The target is a helix-turn-helix protein from Eubacteriales bacteria. The site spans helical surfaces and a connecting loop, where exposed leucines sit among charged and polar side chains.

Target sequence: MTREEKAKKLAKLLEYERLKRGMTQQEFSELLGIPRSSVTSYLLGNTLPGAKKIKIISQKLNLDIPKLLIE

The binder is a nanobody, with binding loops CDR1, CDR2 and CDR3. Numbering runs sequentially along each chain, without an antibody scheme.

Starting nanobody: QVQLVESGGGLVQPGGSLRLSCAASGFLSSFTSVGWYRQAPGKQRELVARFTRTGLAYYADSVKGRFTISGDNAKNTVYLQMNSLKPEDTAVYYCNAELVDLGGGGREYDYWGQGTQVTVSS

Predicted complex (target, then binder):
């Protein structure tokens, strides 16, 4: 998978998790402890968070995000 | 500034249908997601349905199969079709839009409508 394909796949995963929790983008950024502008960029599929950020997101959501992205 | 105007609420009998509209006016048309929340008296606001720019449509379990979110790009309008209405659906329904103004330095904006009352009663 290309970096762009990973970013788009992560965006869909994060959007689903946010919406399942009934959260706005602002509330989701507060849950993750990540600035709103960064979260919005991830949700649009424009940027791929680095490994540290993916680990933080995985812990906050209680999901194995690297495994869910598959590659 | 973007303004969101809800319409289409009203009084309907159980089993009936309503279609809510959320028309966007103002300077922005670049929504990342648009959705509907509802709030009954004494209860917390809950997400009902949301459609994202990436193509995801999400529905709360309590409305799944009965409600459908859709859009009309030509009219800058998002709809919530509500079928098989129940007394439990009685609430004020709010449109919410999330957007990023890419021309304005990437600022994030959250907009809420003033709400439209839906009452389902015999």
């Amino acid at each position: 998978m290309t970096r762009e394909e990973k970013a788009k796949k992560l965006a869909k995963l994060l959007e689903y998790e946010r919406l399942k929790r009934g959260m706005t983008q602002q509330e989701f950024s507060e849950l993750l402890g990540i600035p709103r502008s960064s979260v919005t960029s991830y949700l649009l599929g424009n940027t791929l968070p680095g490994a540290k950020k993916i680990k933080i997101i995985s812990q906050k959501l209680n999901l194995d995000i690297p495994k869910l992205l598959i590659e | 500034q973007v303004q969101l105007v809800e319409s289409g609420g009203g009084l309907v009998q159980p089993g009936g249908s309503l279609r809510l509209s959320c028309a966007a006016s103002g300077f922005l048309s670049s929504f990342t997601s648009v959705g509907w929340y509802r709030q009954a008296p004494g209860k917390q606001r809950e997400l009902v349905a949301r459609f994202t720019r990436t193509g995801l449509a999400y529905y709360a379990d309590s409305v799944k199969g009965r409600f459908t979110i859709s859009g009309d790009n030509a009219k800058n309008t998002v709809y919530l079709q509500m079928n098989s209405l129940k007394p439990e659906d009685t609430a004020v329904y709010y449109c919410n839009a999330e957007l990023v103004d890419l021309g304005g330095g990437g600022r994030e904006y959250d907009y809420w409508g003033q709400g439209t009352q839906v009452t389902v009663s015999s």

Every structure and outcome here is computed, and none has been confirmed by experiment. Each variant is built on the best design so far, the current lead, and compared with it. All swaps are in the binder.

## Positions 33, 56 and 58

What would you expect from S33→G, L56→D and Y58→N? Expect weaker binding, likely. In the current lead, S33 in CDR1 grazes the target, while CDR2's L56 and Y58 both rest on target L19. The variant has no reliable pose. It may suffer from losing that hydrophobic cover and placing an acid near target E15.

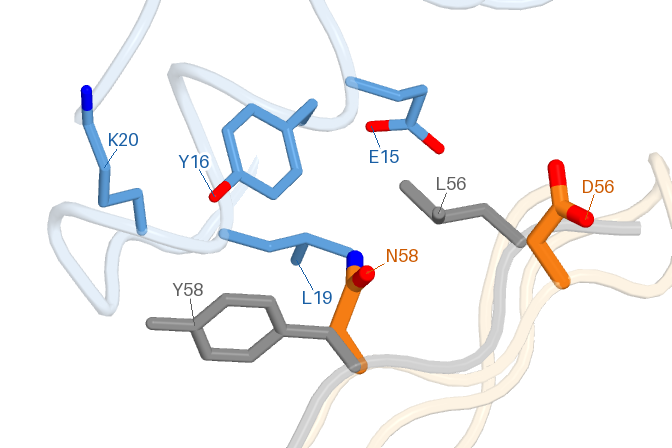
L56→D and Y58→N laid onto the earlier pose near target E15, Y16, L19 and K20, with old side chains gray, new ones orange and target residues blue. The close-ups each come from a single predicted structure, whose polar contacts are dashed; some don't hold up in repeat predictions, and the text doesn't count them.

## Positions 30 and 110

After S30→D and D110→I, how well does the nanobody bind? Probably about as well as before. Position 30 makes no lasting contact either way. In CDR3, D110's salt bridge to target R36 gives way to an isoleucine that brushes target T24. The pose shifts, and new contacts, including binder E108's hydrogen bond to the target Q25 backbone, may offset the losses. Neither swap is kept.

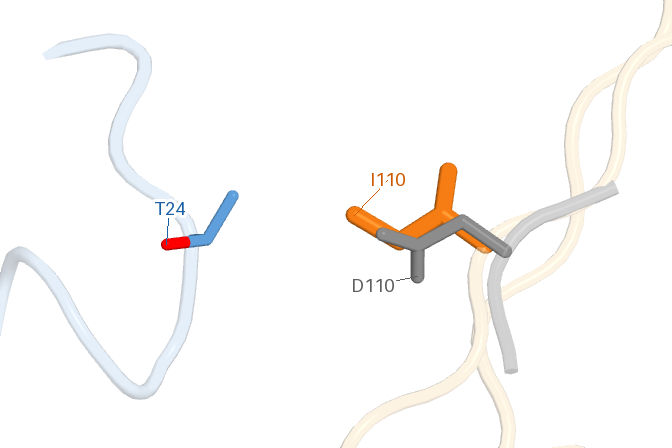
D110→I near target T24, with the old binder laid onto the new pose.

## Positions 50 and 109

Is R50→E with Y109→R an improvement? No, it is a predicted step backward. R50 in CDR2 lies against target L19, close to the like charge of target R18, and Y109 in CDR3 only skims target R36. An acid at 50 looks attractive on charge alone, yet no convincing pose emerges. Lost packing, or new repulsion between 109 and target R36, could be responsible.

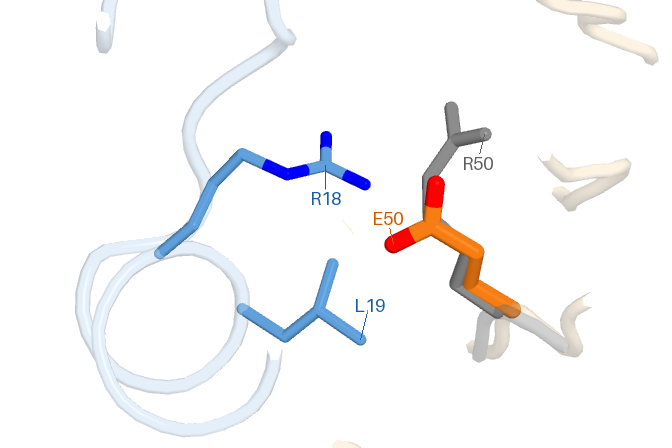
R50→E laid onto the earlier pose beside target R18 and L19.

## Positions 33, 53 and 54

How does the S33→R, R53→Y and T54→N variant compare? It is predicted to bind more weakly, with no dependable pose. The original residues make only glancing contacts: S33 with target R18 and Q25, and CDR2's R53 and T54 with target L44 and L43, respectively. A bulky positive side chain near target R18 is one plausible problem.

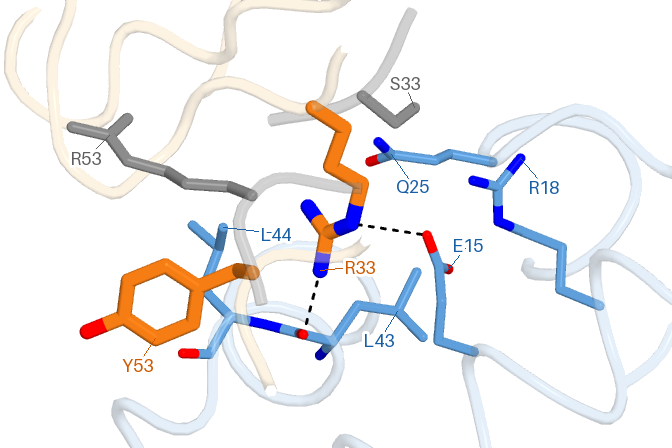
S33→R and R53→Y with target E15, R18, Q25, L43 and L44.

## Positions 58, 100 and 108

Would Y58→E, V100→N and E108→V impair recognition? Yes, the prediction says so. Y58 normally covers target L19 and K20, while in CDR3, V100 meets target T40 and E108 lies along target R36 and S37. Changing the chemistry of all three leaves the pose uncertain, and no single swap can be blamed.

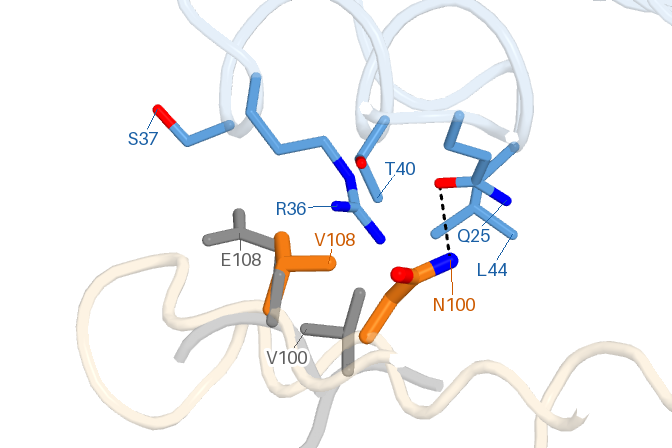
E108→V and V100→N with target Q25, R36, S37, T40 and L44.

## Positions 50, 58 and 98

What should we expect from R50→Q, Y58→D and E98→Q? Weaker binding is likely, and no clear pose forms. E98 in CDR3 makes a salt bridge with target R18 and a hydrogen bond to the target Q25 backbone. Neutral glutamine cannot keep that bridge, and the other swaps probably strip packing from target L19.

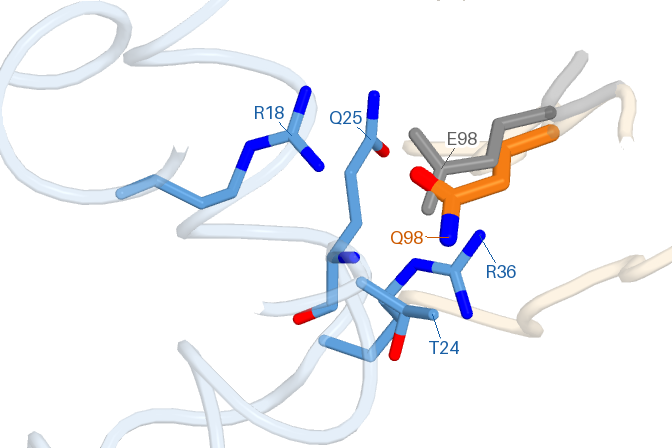
E98→Q laid onto the earlier pose among target R18, T24, Q25 and R36.

## Positions 50, 108 and 109

How well does the binder do after R50→T, E108→L and Y109→T? Probably less well than before. Threonine has little of R50's reach toward target L19, leucine removes an acid beside target R36, and Y109's light touch on that arginine may go too. Without a trustworthy pose, these explanations remain guesses.

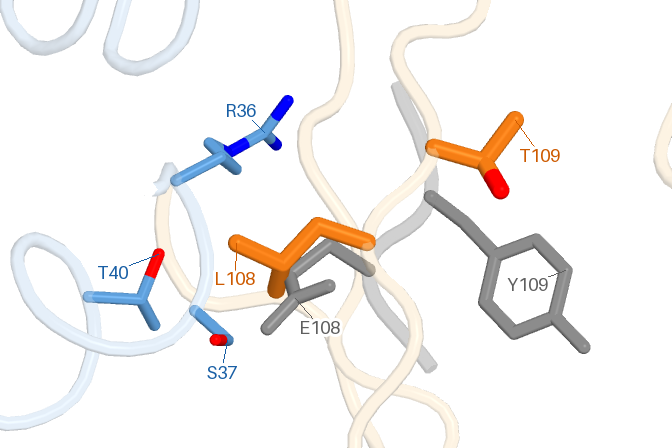
E108→L and Y109→T near target R36, S37 and T40.

## Positions 52 and 58

Does T52→R with Y58→F improve on the current lead? No, predicted binding falls and the pose becomes unreliable. T52 in CDR2 sits against target E15, so arginine might offer a salt bridge, but it may be too large to fit. Phenylalanine keeps Y58's ring for target L19 and K20 while dropping its hydroxyl, which could also matter.

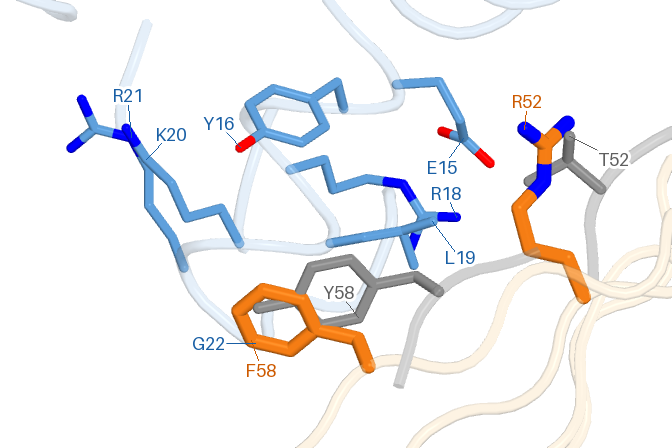
Y58→F and T52→R along the target stretch from E15 to G22.

## Position 57

How does A57→T compare with the current lead? It is predicted to bind more tightly. Neither side chain holds a steady contact from this CDR2 position, but nearby binder T54 now settles against target L44. The benefit may be indirect, through the loop's shape. This variant becomes the current lead.

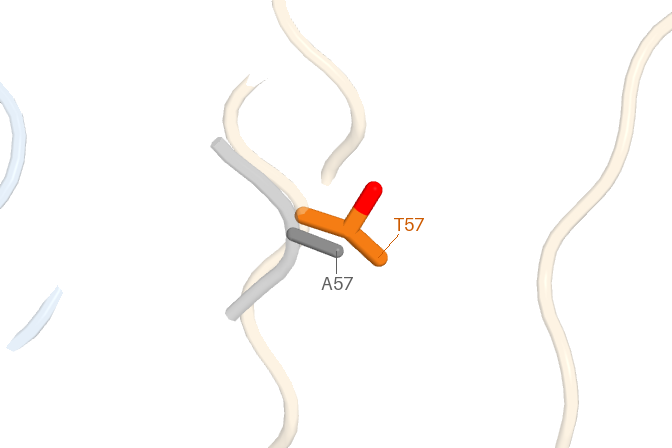
A57→T, with no target residue close enough to draw.

## Positions 52 and 53

Would T52→S and R53→S hurt recognition? Yes, it is predicted to suffer. In the current lead, T52 lightly touches target E15 and L19, and R53 grazes target L44. Shrinking both leaves no credible pose, a result those faint contacts do little to explain.

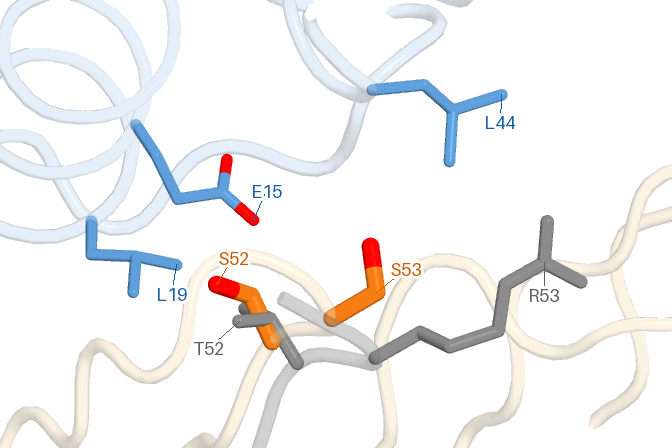
T52→S and R53→S near target E15, L19 and L44.

## Positions 50 and 58

What would you expect from R50→K and Y58→W? Expect roughly unchanged binding. Lysine, like arginine, lies on target L19 near R18. Tryptophan keeps tyrosine's contacts with target L19 and K20 and also reaches Y16. A long positive side chain and an aromatic ring seem to preserve the fit, but the current lead stays.

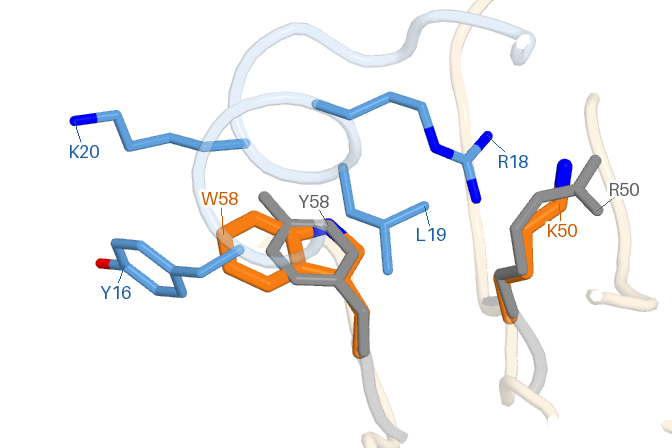
Y58→W and R50→K beside target Y16, R18, L19 and K20.

## Positions 33 and 110

After S33→V and D110→R, how well does the nanobody bind? Probably better than before. V33 rests on target L19, where serine had only skimmed R18 and Q25. Position 110 trades its salt bridge with target R36 for one with E27, also meeting target T24 and hydrogen bonding to the G22 backbone.

The pose shifts. Binder R50 gains hydrogen bonds to the backbone of target R18 and L19, while binder T32 lets go of target Q25 and L44, and framework R45 loses its bridge to target E27. Either swap could drive the gain, and both carry forward.

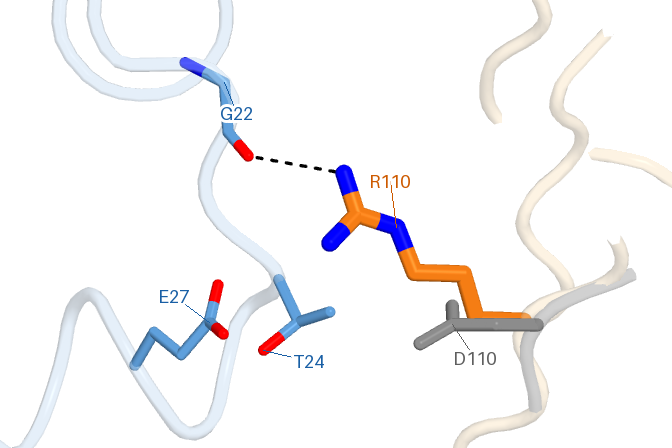
D110→R with target G22, T24 and E27, with the old binder laid onto the new pose.

## Positions 58 and 108

Is Y58→W with E108→N an improvement? No, it is a large predicted step backward, with no reliable pose. In the current lead, Y58 contacts target Y16 and K20, while E108 bridges to target R36 and hydrogen bonds to the backbone of Q25 and Q26. Shorter, uncharged asparagine is the likelier culprit, since W58 was tolerated before, though in a different pose.

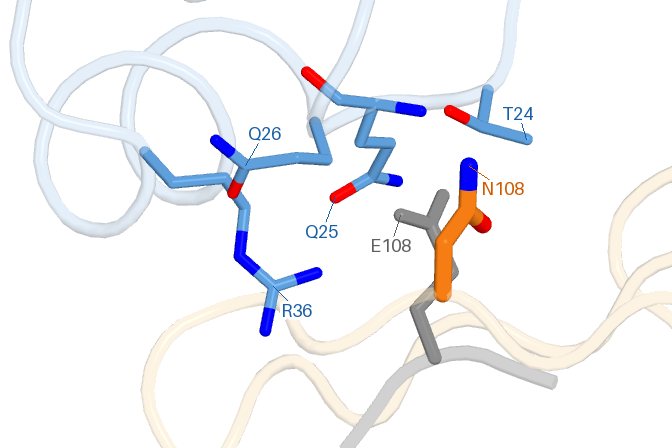
E108→N laid onto the earlier pose by target T24, Q25, Q26 and R36.

## Positions 52 and 56

How does the T52→S and L56→V variant compare? It is predicted to bind more tightly. S52 keeps threonine's contacts with target E15 and L19 and adds a hydrogen bond to E15. L56 leaned only on target E15, whereas V56 also meets K12, Y16 and L19. Smaller side chains may let CDR2 nestle closer to the helix, although S52 fared poorly alongside R53→S, so context seems to matter. Both swaps join the current lead.

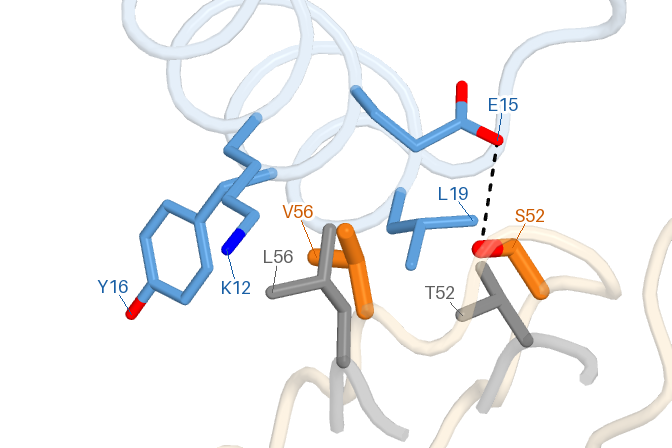
L56→V and T52→S against target K12, E15, Y16 and L19.

## Positions 32, 54 and 99

Would T32→V, T54→Q and L99→T impair recognition? No, it is predicted to hold steady. T54 only brushed target E15, and the longer glutamine reaches the target L43 backbone with a hydrogen bond. Positions 32 in CDR1 and 99 in CDR3 make no lasting contact before or after. The new bond brings no net gain, and the current lead stands.

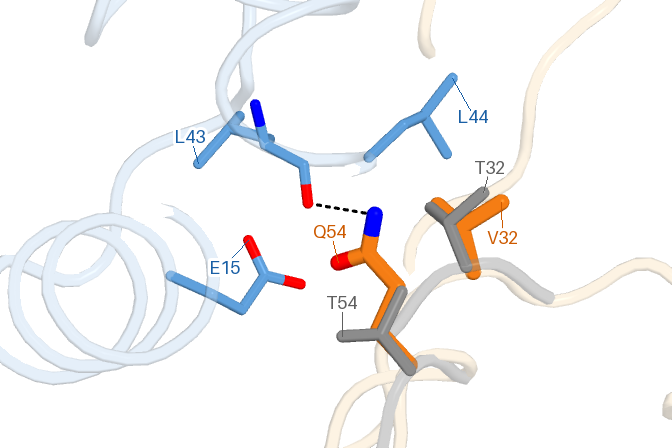
T54→Q and T32→V with target E15, L43 and L44.

## Positions 31, 54 and 99

What would you expect from F31→I, T54→Q and L99→T? Expect stronger binding, probably. Q54 now just grazes target L43 and L44 as well as E15, and positions 31 in CDR1 and 99 have no steady contact in either form. The contacts don't explain the gain. Compared with the previous variant, F31→I may help, or T32→V may have masked a benefit. All three swaps are kept.

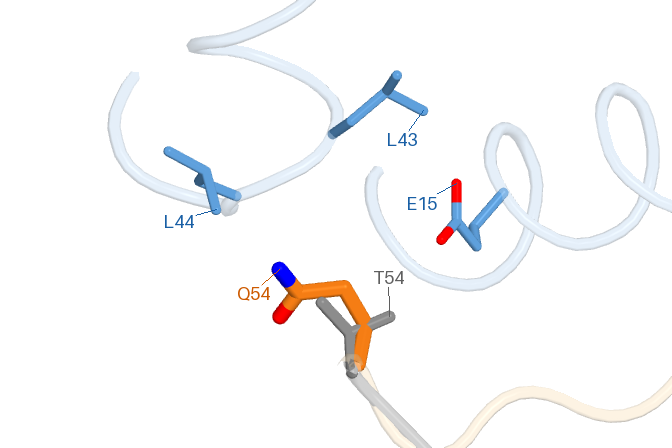
T54→Q near target E15, L43 and L44.

## Positions 52, 100 and 110

After S52→D, V100→G and R110→E, how well does the nanobody bind? Probably less well than before. D52 replaces the hydrogen bond to target E15 with a like charge beside it. E110 rests on target T24 but loses arginine's links to target E27 and the G22 backbone, and G100 gives up a faint touch on target R36. Placing acids near target acids plausibly explains the drop.

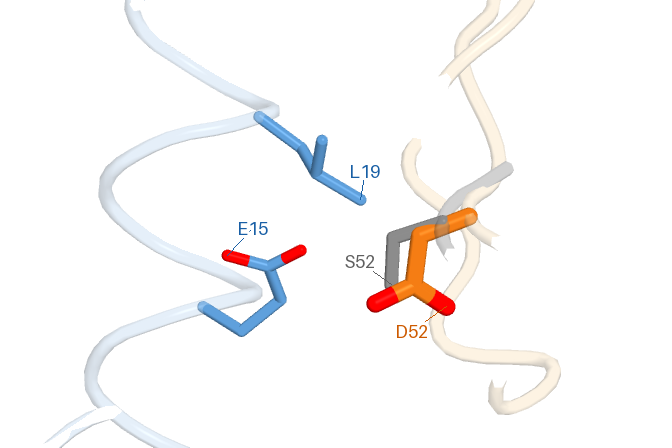
S52→D beside target E15 and L19.

## What this target wants

The best design carries F31→I, S33→V, T52→S, T54→Q, L56→V, A57→T, L99→T and D110→R. It is predicted to bind far better than the start, with a confidently modelled interface.

Final nanobody: QVQLVESGGGLVQPGGSLRLSCAASGFLSSITVVGWYRQAPGKQRELVARFSRQGVTYYADSVKGRFTISGDNAKNTVYLQMNSLKPEDTAVYYCNAETVDLGGGGREYRYWGQGTQVTVSS

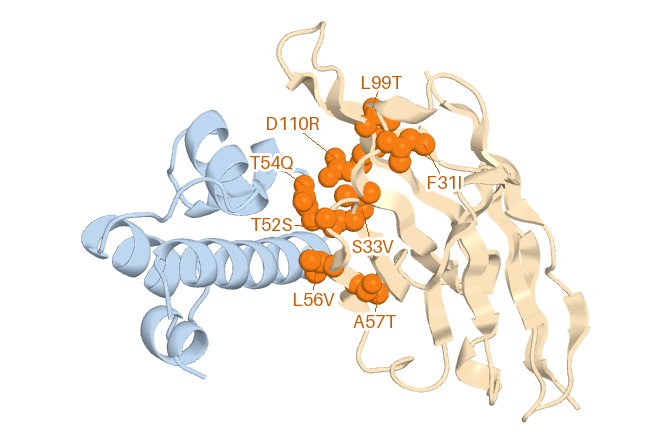
The whole final complex, with the target pale blue, the binder pale orange and side chains that differ from the start as orange spheres.

The predictions favor surrounding target L19 with compact hydrophobic residues at binder 33 and 56, an aromatic ring at 58 and a long positive side chain at 50. In the final pose, R50 hydrogen bonds to the target backbone despite the nearby charge of target R18. Position 52 suits a small hydroxyl-bearing residue facing target E15.

In CDR3, they favor matched charges: E98 for target R18, E108 for target R36 and the backbone of Q25 and Q26, and R110 for target E27. Positions with no steady contact deserve attention too, as T57 shows.

Most swaps came in groups, so the cautions are tentative. The predictions argue against acids at 52 or 56 near target E15, a return to acid at 110, bulky arginines at 33 or 52, shortening 50 to a polar or acidic residue, losing the ring at 58, and removing the charge from 98 or 108.